Student: The target is a transcriptional regulator protein from Rhizobiaceae, or possibly one domain of it: MKTDTKRAIGRSPAVSILSDREIRCLQLVAEGMRSDEAANALVLSREEVNQALVSAQEKLEASNLMHAVSLAMLIGVIDHTDPHQPK

The starting binder is an antibody Fv: VH: EVQLVESGGGLVKPGGSLRLSCAASGFTFSNYIMHWVRQTPEKRLEWVATITGRLGEIYFPDSVKGRFTISRDNAKNSLYLQMNSLRAEDTAVYYCARLPSIIITLNSGSDGVWGQGTTVTVSS VL: DIVMTQTPLSLSVTPGQPASISCKSSQRLVYYKGKNLLNWYLQKPGQSPQLLIYYASNRLSGVPDRFSGSGSGTDFTLKISRVEAEDVGVYYCMQLVSDPVTFGGGTKVEIK

Predicted complex (target, then binder):
Amino acid sequence: MKTDTKRAIGRSPAVSILSDREIRCLQLVAEGMRSDEAANALVLSREEVNQALVSAQEKLEASNLMHAVSLAMLIGVIDHTDPHQPK
Amino acid sequence: EVQLVESGGGLVKPGGSLRLSCAASGFTFSNYIMHWVRQTPEKRLEWVATITGRLGEIYFPDSVKGRFTISRDNAKNSLYLQMNSLRAEDTAVYYCARLPSIIITLNSGSDGVWGQGTTVTVSS
Amino acid sequence: DIVMTQTPLSLSVTPGQPASISCKSSQRLVYYKGKNLLNWYLQKPGQSPQLLIYYASNRLSGVPDRFSGSGSGTDFTLKISRVEAEDVGVYYCMQLVSDPVTFGGGTKVEIK
């Protein structure tokens, strides 16, 4: 089994805060968008969206994407109320 | 239950090398960011290395960059630290850890798990 | 790097008496919605560090209510209302707001 050796990318450990991209991706998923829809809305590639969601799941120690969305709502980094709802 | 077990510590002369291993069990290892943290003889805790789960991104502080290499084998639930060009100041107990994330949650029992540590002594 | 300064370096406490530990950070530790990403650990003799308090003031499940954390911004305090023999060890604060994660220097608590 091969070891996956990567170059050092930066000074920030992945356990720090969620990035703006990660928060935006989680918010759109919480609003019901699929990853391809979120990619279009954010003008990102599907790969960039998927990587942001994988990274967010790891930072939140979530079991799956929906669990990550729930945890992000719990700590208040995304909104559980849709500001675009009518009335 | 989440367990982390370090091995590979020992006595080595300055300029030498050691390879530390950490065996993980009780969780889906590939989904979690893993860390090495060391505790000096003065009882200071210092972060040493990080590797992400699926993406495999790695991070080091300047004090060890270029001398240490972190890797993981997700199929074997194993984390590794290759330490080269060791110095007296690298003497410490080395812990394999899942550090707490920005969320401490209702996730049962998994937050902040550290292994028992393995001792590295760098001395003439 | 965010510098975490703990005081005192050690405490010798009569059983049943209170203890107070200070942790000061070189930068604010505030995250979204006013959450302070400051954790407290206890390392009991012969053991690895174990989490006690998260978000400055929340006790982890199973941690006795005699432990309380307080503070915000850059100034944080861990209090033990009545020190017991099992509370002996080294206490560390840790910040999670910025890279690299950093720890306070530790406070040793002993029973006299």
């Amino acid at each position: 089994m091969k070891t996956d050796t990567k170059r050092a990318i930066g000074r920030s450990p992945a356990v720090s805060i969620l990035s703006d991209r990660e928060i935006r991706c989680l918010q759109l998923v919480a609003e019901g968008m699929r990853s391809d829809e979120a990619a279009n809305a954010l003008v990102l590639s599907r790969e960039e969206v998927n990587q942001a969601l994988v990274s967010a799941q790891e930072k939140l120690e979530a079991s799956n994407l929906m669990h990550a969305v729930s945890l992000a709502m719990l700590i208040g980094v995304i909104d559980h109320t849709d500001p675009h709802q009518p009335k | 239950e989440v367990q982390l077990v370090e091995s590979g510590g020992g006595l080595v002369k300055p300029g030498g090398s050691l390879r530390l291993s950490c065996a993980a069990s009780g969780f889906t290892f590939s989904n979690y960011i893993m860390h090495w943290v060391r505790q000096t003889p003065e009882k200071r805790l210092e972060w040493v290395a990080t590797i992400t789960g699926r993406l495999g991104e790695i991070y080091f502080p300047d004090s060890v960059k270029g001398r240490f290499t972190i890797s993981r084998d997700n199929a074997k639930n194993s984390l590794y630290l290759q330490m080269n060009s060791l110095r007296a100041e690298d003497t410490a107990v080395y812990y394999c850890a899942r550090l707490p994330s920005i969320i401490i949650t209702l996730n049962s029992g998994s937050d902040g798990v550290w292994g028992q540590g393995t001792t590295v002594t760098v001395s003439s | 790097d965010i510098v975490m300064t703990q005081t005192p370096l050690s405490l010798s406490v009569t059983p049943g008496q209170p203890a107070s530990i200070s942790c000061k950070s070189s930068q604010r530790l505030v995250y979204y919605k006013g959450k302070n990403l400051l954790n407290w650990y206890l390392q009991k003799p012969g053991q690895s560090p174990q989490l006690l308090i998260y978000y400055a003031s929340n006790r982890l499940s199973g941690v006795p209510d005699r432990f309380s954390g307080s503070g915000s911004g850059t100034d944080f305090t861990l209090k033990i209302s009545r020190v017991e023999a099992e509370d002996v060890g080294v206490y560390y604060c840790m910040q999670l707001v910025s890279d690299p994660v950093t720890f306070g220097g530790g406070t040793k608590v002993e029973i006299k």

Where do they meet?

Tutor: At a site combining a target loop, Arg11 to Leu18, with hydrophobic helical residues such as Leu60, Leu71 and Ile75 and the acidic Glu58 and Glu61. All structures and binding effects here come from a computer model, not from measurement. Numbering runs sequentially along each chain rather than following an antibody scheme, and binder residues are marked VH or VL. Each design is compared with its parent, the best design so far.

Student: VH Ile58, in CDR-H2, only grazes target Ile9. What does Ile58 to Arg do?

Tutor: The design comes out about level, so the parent stays. The arginine finds no lasting partner on the target, which probably leaves its charge with little to contribute.

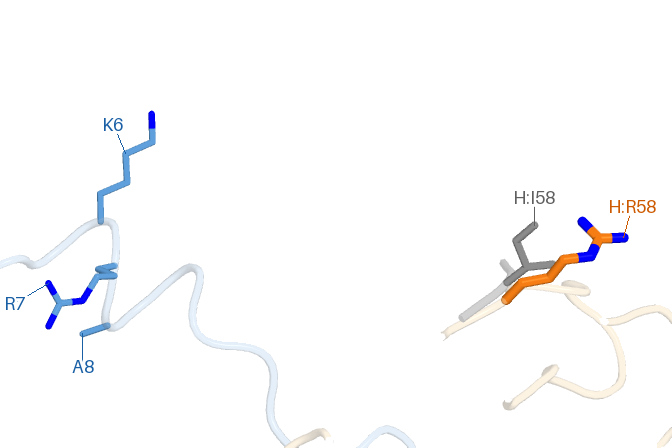
VH Ile58 to Arg, with the old side chain in gray, the new one in orange, and target Lys6, Arg7 and Ala8 in blue. Each close-up shows one of several predicted models, with close polar atoms joined by dashes; some don't hold up in repeat predictions, and the text doesn't count them.

Student: VH Ile102, in CDR-H3, nestles against target Ile17, Leu18, Leu60 and Ile75. What about Ile102 to Tyr?

Tutor: That is expected to hurt, and it is dropped. Of those partners, tyrosine keeps only Ile75. Its long ring and polar hydroxyl probably fit poorly where isoleucine bridges hydrophobic residues of the loop and helices.

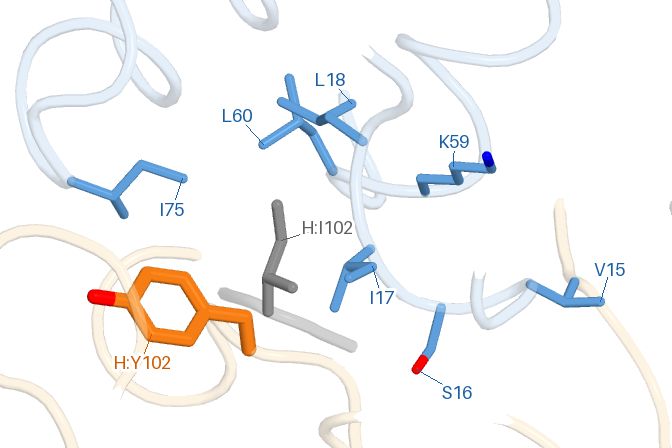
VH Ile102 to Tyr, with target Ile17, Leu18, Leu60 and Ile75.

Student: Back at VH Ile58, with its faint touch on target Ile9, how does Ile58 to Lys fare?

Tutor: Predicted binding hardly moves, and the parent stands. Like arginine, lysine makes no stable contact, so a positive charge seems to offer nothing here.

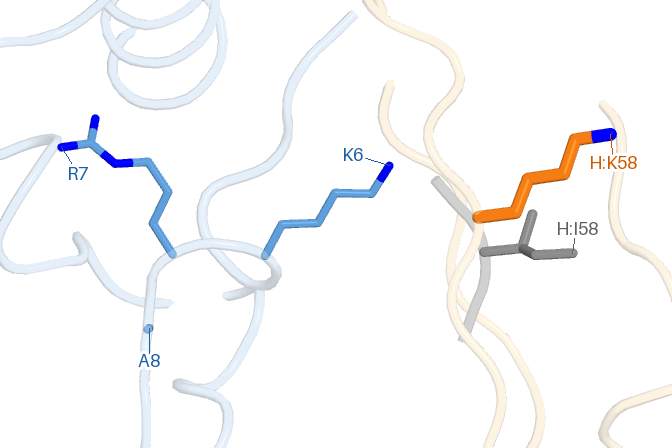
VH Ile58 to Lys, with target Lys6, Arg7 and Ala8.

Student: Its neighbor VH Tyr59 also brushes target Ile9. And Tyr59 to Phe?

Tutor: The prediction is about even, so tyrosine stays. The binder shifts, with the phenylalanine against target Val15 and VH Leu55 against target Gln51. The hydroxyl seems dispensable in this parent, and the new contacts bring no net benefit.

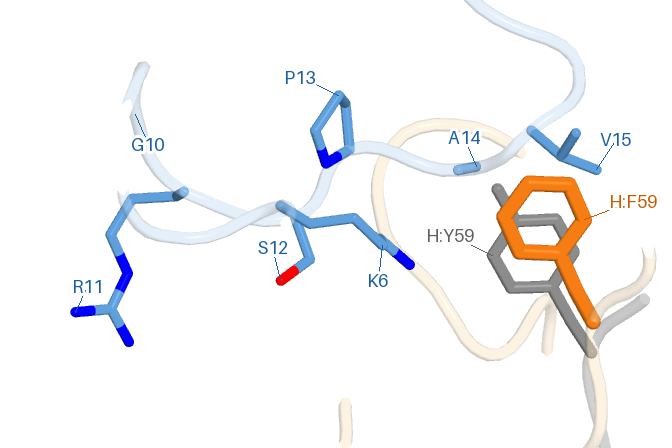
VH Tyr59 to Phe, with target Lys6 and Gly10 through Val15.

Student: VL Leu96, in CDR-L3, lightly touches target Ser16 and Ile17. What happens with Leu96 to Gln?

Tutor: It comes out ahead in the prediction and becomes the parent. Glutamine rests against target Ser16, and their backbones form a hydrogen bond. A polar side chain without leucine's bulky fork may settle more readily along this loop, letting the main chains pair.

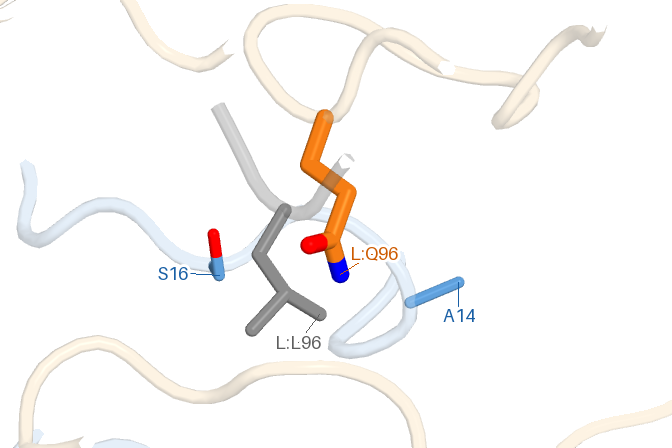
VL Leu96 to Gln, with target Ala14 and Ser16.

Student: In the same CDR, VL Val101 sits against target Ala14. What of Val101 to Trp?

Tutor: This is a poorer predicted binder, so valine remains. Tryptophan lies against target Val15 and Ser16 instead, while VH Ile33 gains contact with target Val15 and VH Ile102 with target Ser16. Added contacts don't explain a loss, though the large ring may crowd the loop.

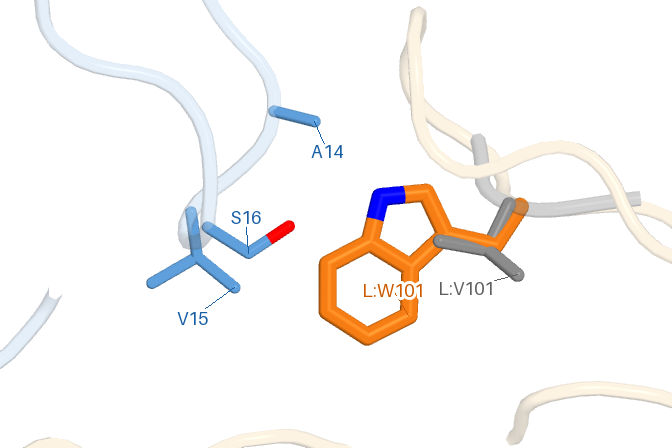
VL Val101 to Trp, with the old binder laid onto the new pose beside target Ala14, Val15 and Ser16.

Student: In this parent, VH Ile58 just reaches target Arg7. How about Ile58 to Val?

Tutor: No real difference is expected, and the change is not kept. Valine grazes the same arginine, and VH Leu55 gains a backbone hydrogen bond to target Glu58. Isoleucine's extra carbon apparently matters little.

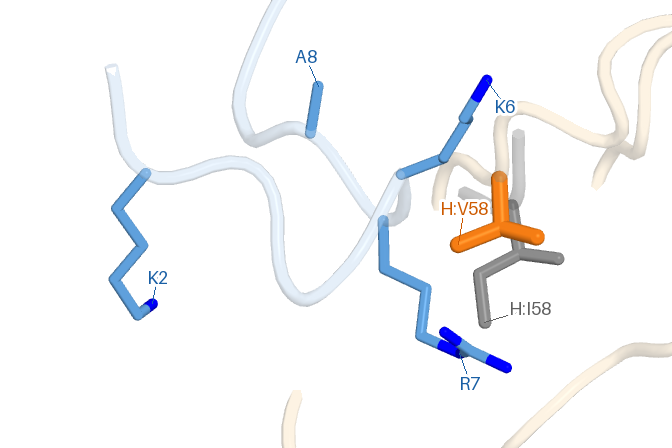
VH Ile58 to Val, with target Lys2, Lys6, Arg7 and Ala8.

Student: Next door, VH Glu57 skims target Lys6 and Ala8. What does Glu57 to Asp give?

Tutor: A near tie in the prediction, leaving the parent in place. The shorter acid has no steady partner. As the pose moves, VH Ile103 meets target Glu61 and VH Tyr59 leaves target Ser12. The glutamate's marginal contacts were probably worth little.

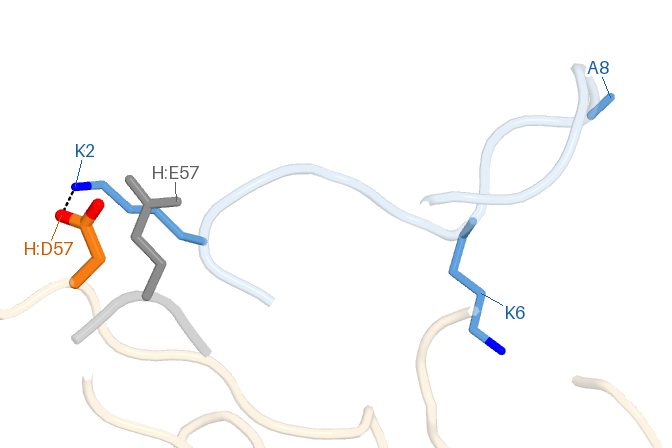
VH Glu57 to Asp, with target Lys2, Lys6 and Ala8.

Student: VL Gln96 rests on target Ser16 and pairs with its backbone. What about Gln96 to Gly?

Tutor: The design is expected to be a weaker binder, so glutamine stays. Glycine keeps a backbone hydrogen bond to Ser16 but loses the packing. Elsewhere, VL Tyr32 gains target Gly76 and VH Tyr59 loses target Ser12. A backbone bond alone seems insufficient, and glycine may also loosen the CDR.

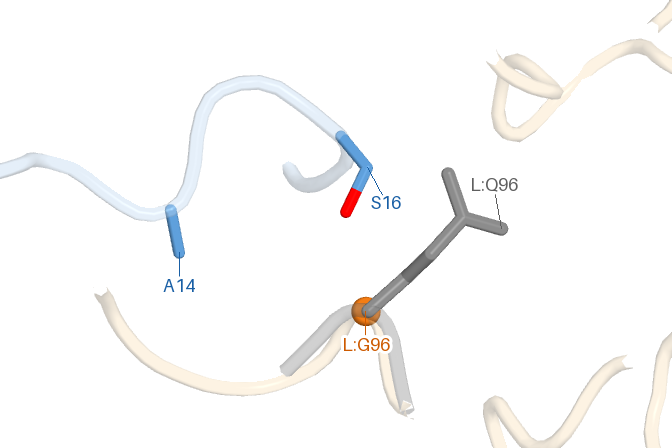
VL Gln96 to Gly, with target Ala14 and Ser16.

Student: VL Asp99, also in CDR-L3, touches target Ser12 and Val15 and hydrogen-bonds to the Ser12 backbone. How does Asp99 to Leu do?

Tutor: It comes out behind in the prediction and is set aside. In a shifted pose, leucine lies against target Ala14 and Val15 and bonds to Ser12 backbone to backbone. VL Val97 pairs likewise with target Ala14, while VH Tyr59 loses target Ser12. These gains apparently cannot replace aspartate's side-chain hydrogen bond.

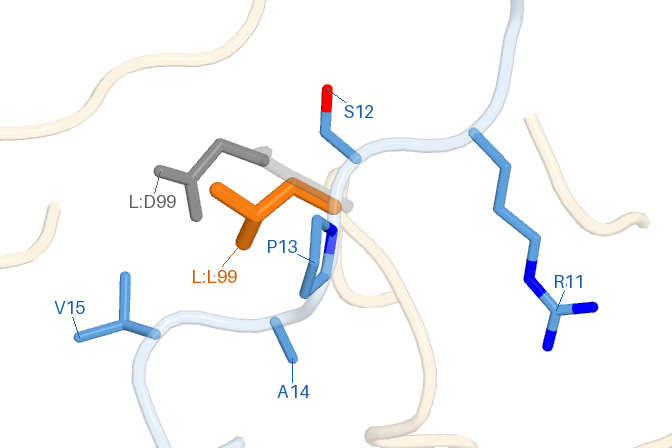
VL Asp99 to Leu, with target Arg11 through Val15.

Student: VH Pro100, in CDR-H3, has only a glancing contact with target Ser16. And Pro100 to Leu?

Tutor: The change is expected to hurt, so proline is retained. Leucine holds no contact, the binder moves, and VH Tyr59 comes off target Ser12. Proline restricts the backbone, so its role may be to shape the loop carrying VH Ile102.

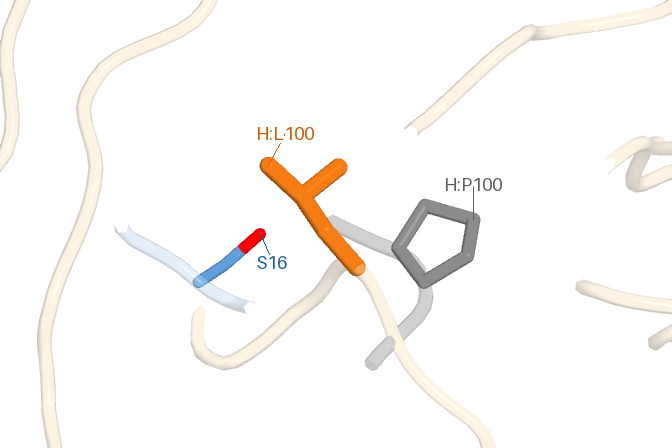
VH Pro100 to Leu, with target Ser16.

Student: VH Gly53, in CDR-H2, hydrogen-bonds through its backbone to target Glu58. What follows from Gly53 to Asp?

Tutor: A far poorer predicted binder, which is discarded. The model cannot place it with confidence, so there are no new contacts to interpret. Plausibly, aspartate repels Glu58 or adds a side chain where there is no room.

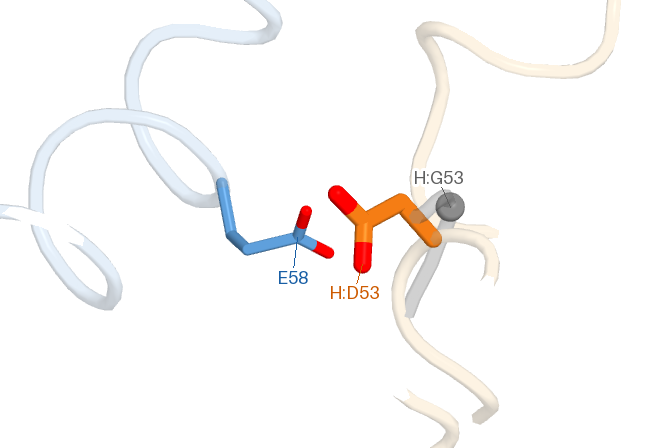
VH Gly53 to Asp, with the variant laid onto the parent's pose beside target Glu58.

Student: VH Arg54 also bonds through its backbone to target Glu58, and it hydrogen-bonds to the backbone of target Ser63. What about Arg54 to His?

Tutor: Expected binding is much the same, and arginine stays. Histidine loses the Ser63 bond but keeps the one to Glu58, and VH Leu55 adds its own backbone bond to that glutamate. In this parent, the main chain seems to matter more than the side chain.

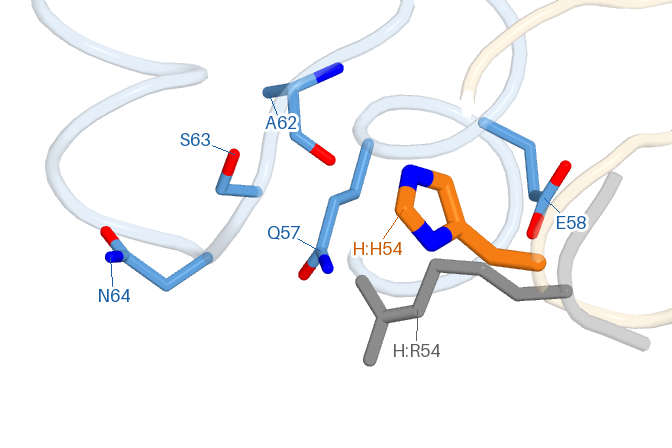
VH Arg54 to His, with target Gln57, Glu58 and Ser63.

Student: VH Tyr32, in CDR-H1, leans on target Glu61. How does Tyr32 to Lys fare?

Tutor: This design is expected to be a stronger binder and takes over as parent. Lysine still touches Glu61, but the pose adjusts. VH Asn31 bonds to the backbone of that glutamate, while target Glu58 gains a salt bridge from VH Arg54 and a backbone bond from VH Leu55. VH Tyr59 loses target Ser12, and VH Ile103 loses target Leu60. Positive charge probably suits this acidic patch, although the lysine forms no salt bridge itself.

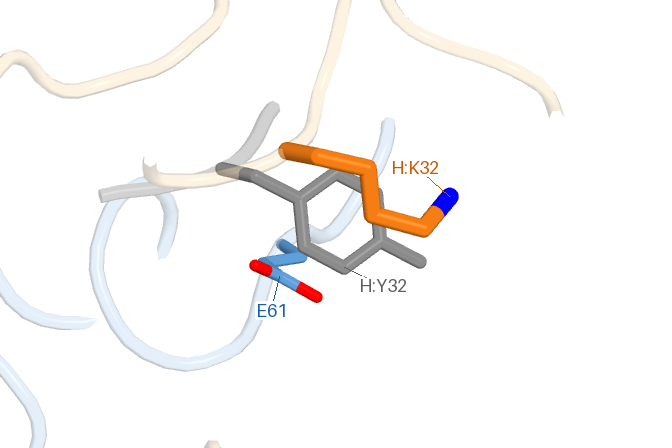
VH Tyr32 to Lys, with target Glu61.

Student: VL Pro100, in CDR-L3, has no regular contact with the target. What does Pro100 to Ser do?

Tutor: It comes out roughly level and is not adopted. Serine finds no partner either. The pose shifts, so VH Ile33 and VH Gly53 engage target Glu58 and VH Arg54 meets target Val54, while CDR-H1 gives up contacts with target Glu61. Those gains and losses may cancel.

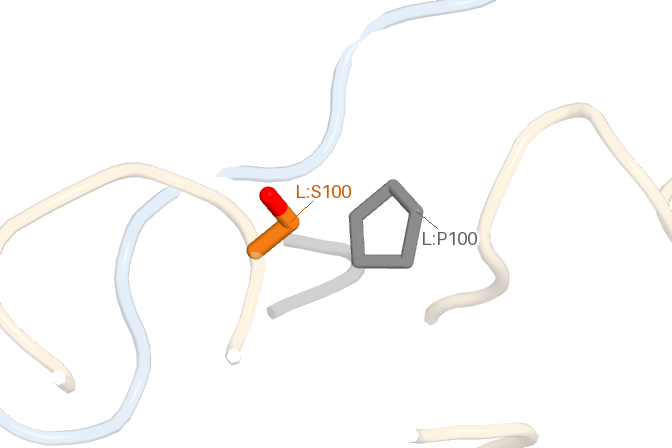
VL Pro100 to Ser, with no target residue close enough to be drawn.

Student: Nearby, VL Ser98 hydrogen-bonds to the backbone of target Ser12. And Ser98 to Asp?

Tutor: The prediction scarcely separates it from the parent, which stays. Aspartate forms a salt bridge with target Arg11, and in the altered pose VH Leu55 touches target Val54. This looks like trading one polar interaction for another of similar worth.

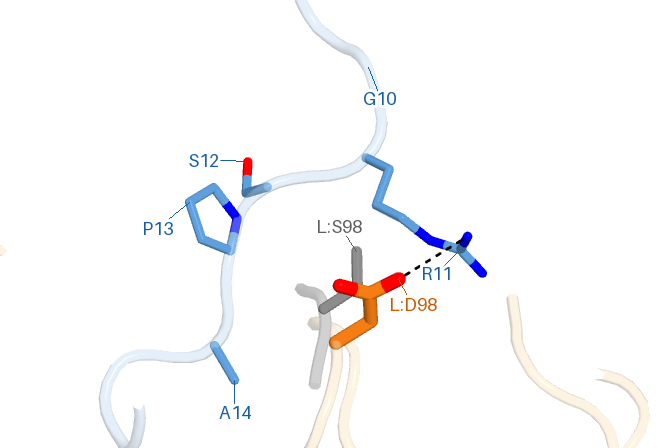
VL Ser98 to Asp, with target Gly10 through Ala14.

Student: VH Ile58 now lies against target Asp4. What happens with Ile58 to Thr?

Tutor: It is a better predicted binder and becomes the parent. Threonine has no lasting target contact, but the binder resettles. VH Ile33, VH His35 and framework VH Trp47 gain target Pro13, Ala14 and Ser12, respectively. VH Lys32 leaves target Glu61, and VH Thr50 and VH Tyr59 leave target Val15. Since arginine, lysine and valine make little difference in earlier parents, a small polar residue may act indirectly, through the pose. Its own contacts give no explanation.

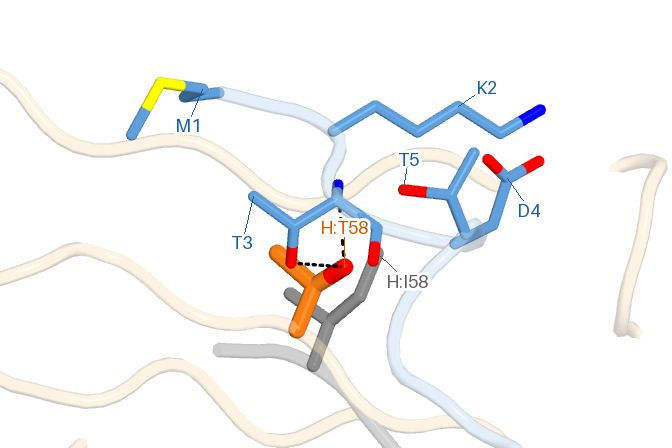
VH Ile58 to Thr, with target Met1 through Thr5.

Student: VL Gln96 now bonds to the backbone of target Ala14 as well as holding target Ser16. What about Gln96 to Val?

Tutor: Valine comes out behind in the prediction, so glutamine is kept. Both hydrogen bonds disappear, leaving a faint touch on target Ile17. VH Lys32 regains target Glu61, but VH Ile33 loses target Pro13, and VH His35 and VH Trp47 lose target Ala14. With leucine and glycine also trailing glutamine, the position seems to need both reach and polarity.

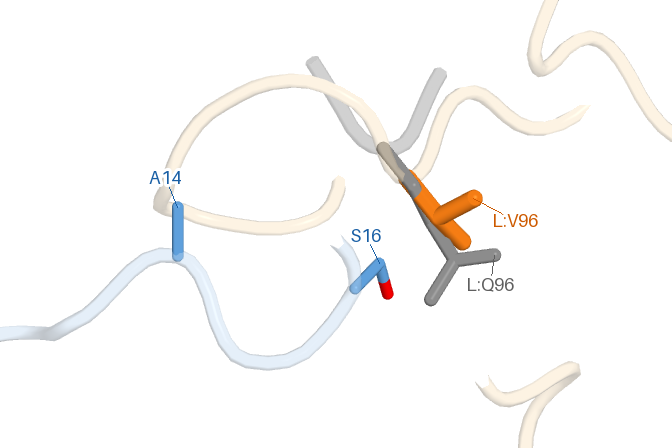
VL Gln96 to Val, with target Ala14 and Ser16.

Student: Which design is best overall?

Tutor: The one combining VL Leu96 to Gln, VH Tyr32 to Lys and VH Ile58 to Thr. It comes out far ahead of the start in the prediction, with a confidently modelled interface. Its sequence is: VH: EVQLVESGGGLVKPGGSLRLSCAASGFTFSNKIMHWVRQTPEKRLEWVATITGRLGETYFPDSVKGRFTISRDNAKNSLYLQMNSLRAEDTAVYYCARLPSIIITLNSGSDGVWGQGTTVTVSS VL: DIVMTQTPLSLSVTPGQPASISCKSSQRLVYYKGKNLLNWYLQKPGQSPQLLIYYASNRLSGVPDRFSGSGSGTDFTLKISRVEAEDVGVYYCMQQVSDPVTFGGGTKVEIK

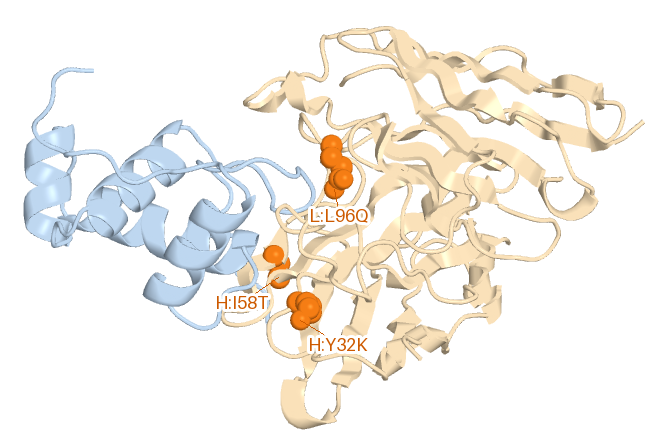
The whole final complex, with the target in pale blue, the binder in pale orange, and side chains that differ from the start as orange spheres.

Student: So what does this target want from a binder?

Tutor: On its hydrophobic face, the predictions favor aliphatic side chains from CDR-H3. VH Ile102 spans target Ile17, Leu18 and Leu60, while VH Ile103 and VH Leu106 together cover target Leu71, Leu74 and Ile75. At the rim, VL Tyr31 meets target Ile17 and Leu18, and VL Tyr32 meets target Gly76 and Val77.

Along the target loop from Ser12 to Ser16, they favor polar side chains that bond to its backbone, namely VL Gln96 and VL Asp99, with compact VL Val101 alongside.

At the acidic patch, they favor hydrogen-bond donors and positive charge. VH Thr52, VH Arg54 and the VH Leu55 backbone hold target Glu58, and VH Arg98 forms a salt bridge with target Glu61. VH Lys32 and VH Thr58 are preferred too, though neither keeps a steady contact in the final pose.

The predictions argue against large aromatics at VH 102 or VL 101, against swapping the polar loop contacts for hydrophobic ones, and for keeping VH Pro100. Above all, they disfavor an acid in place of VH Gly53, beside target Glu58.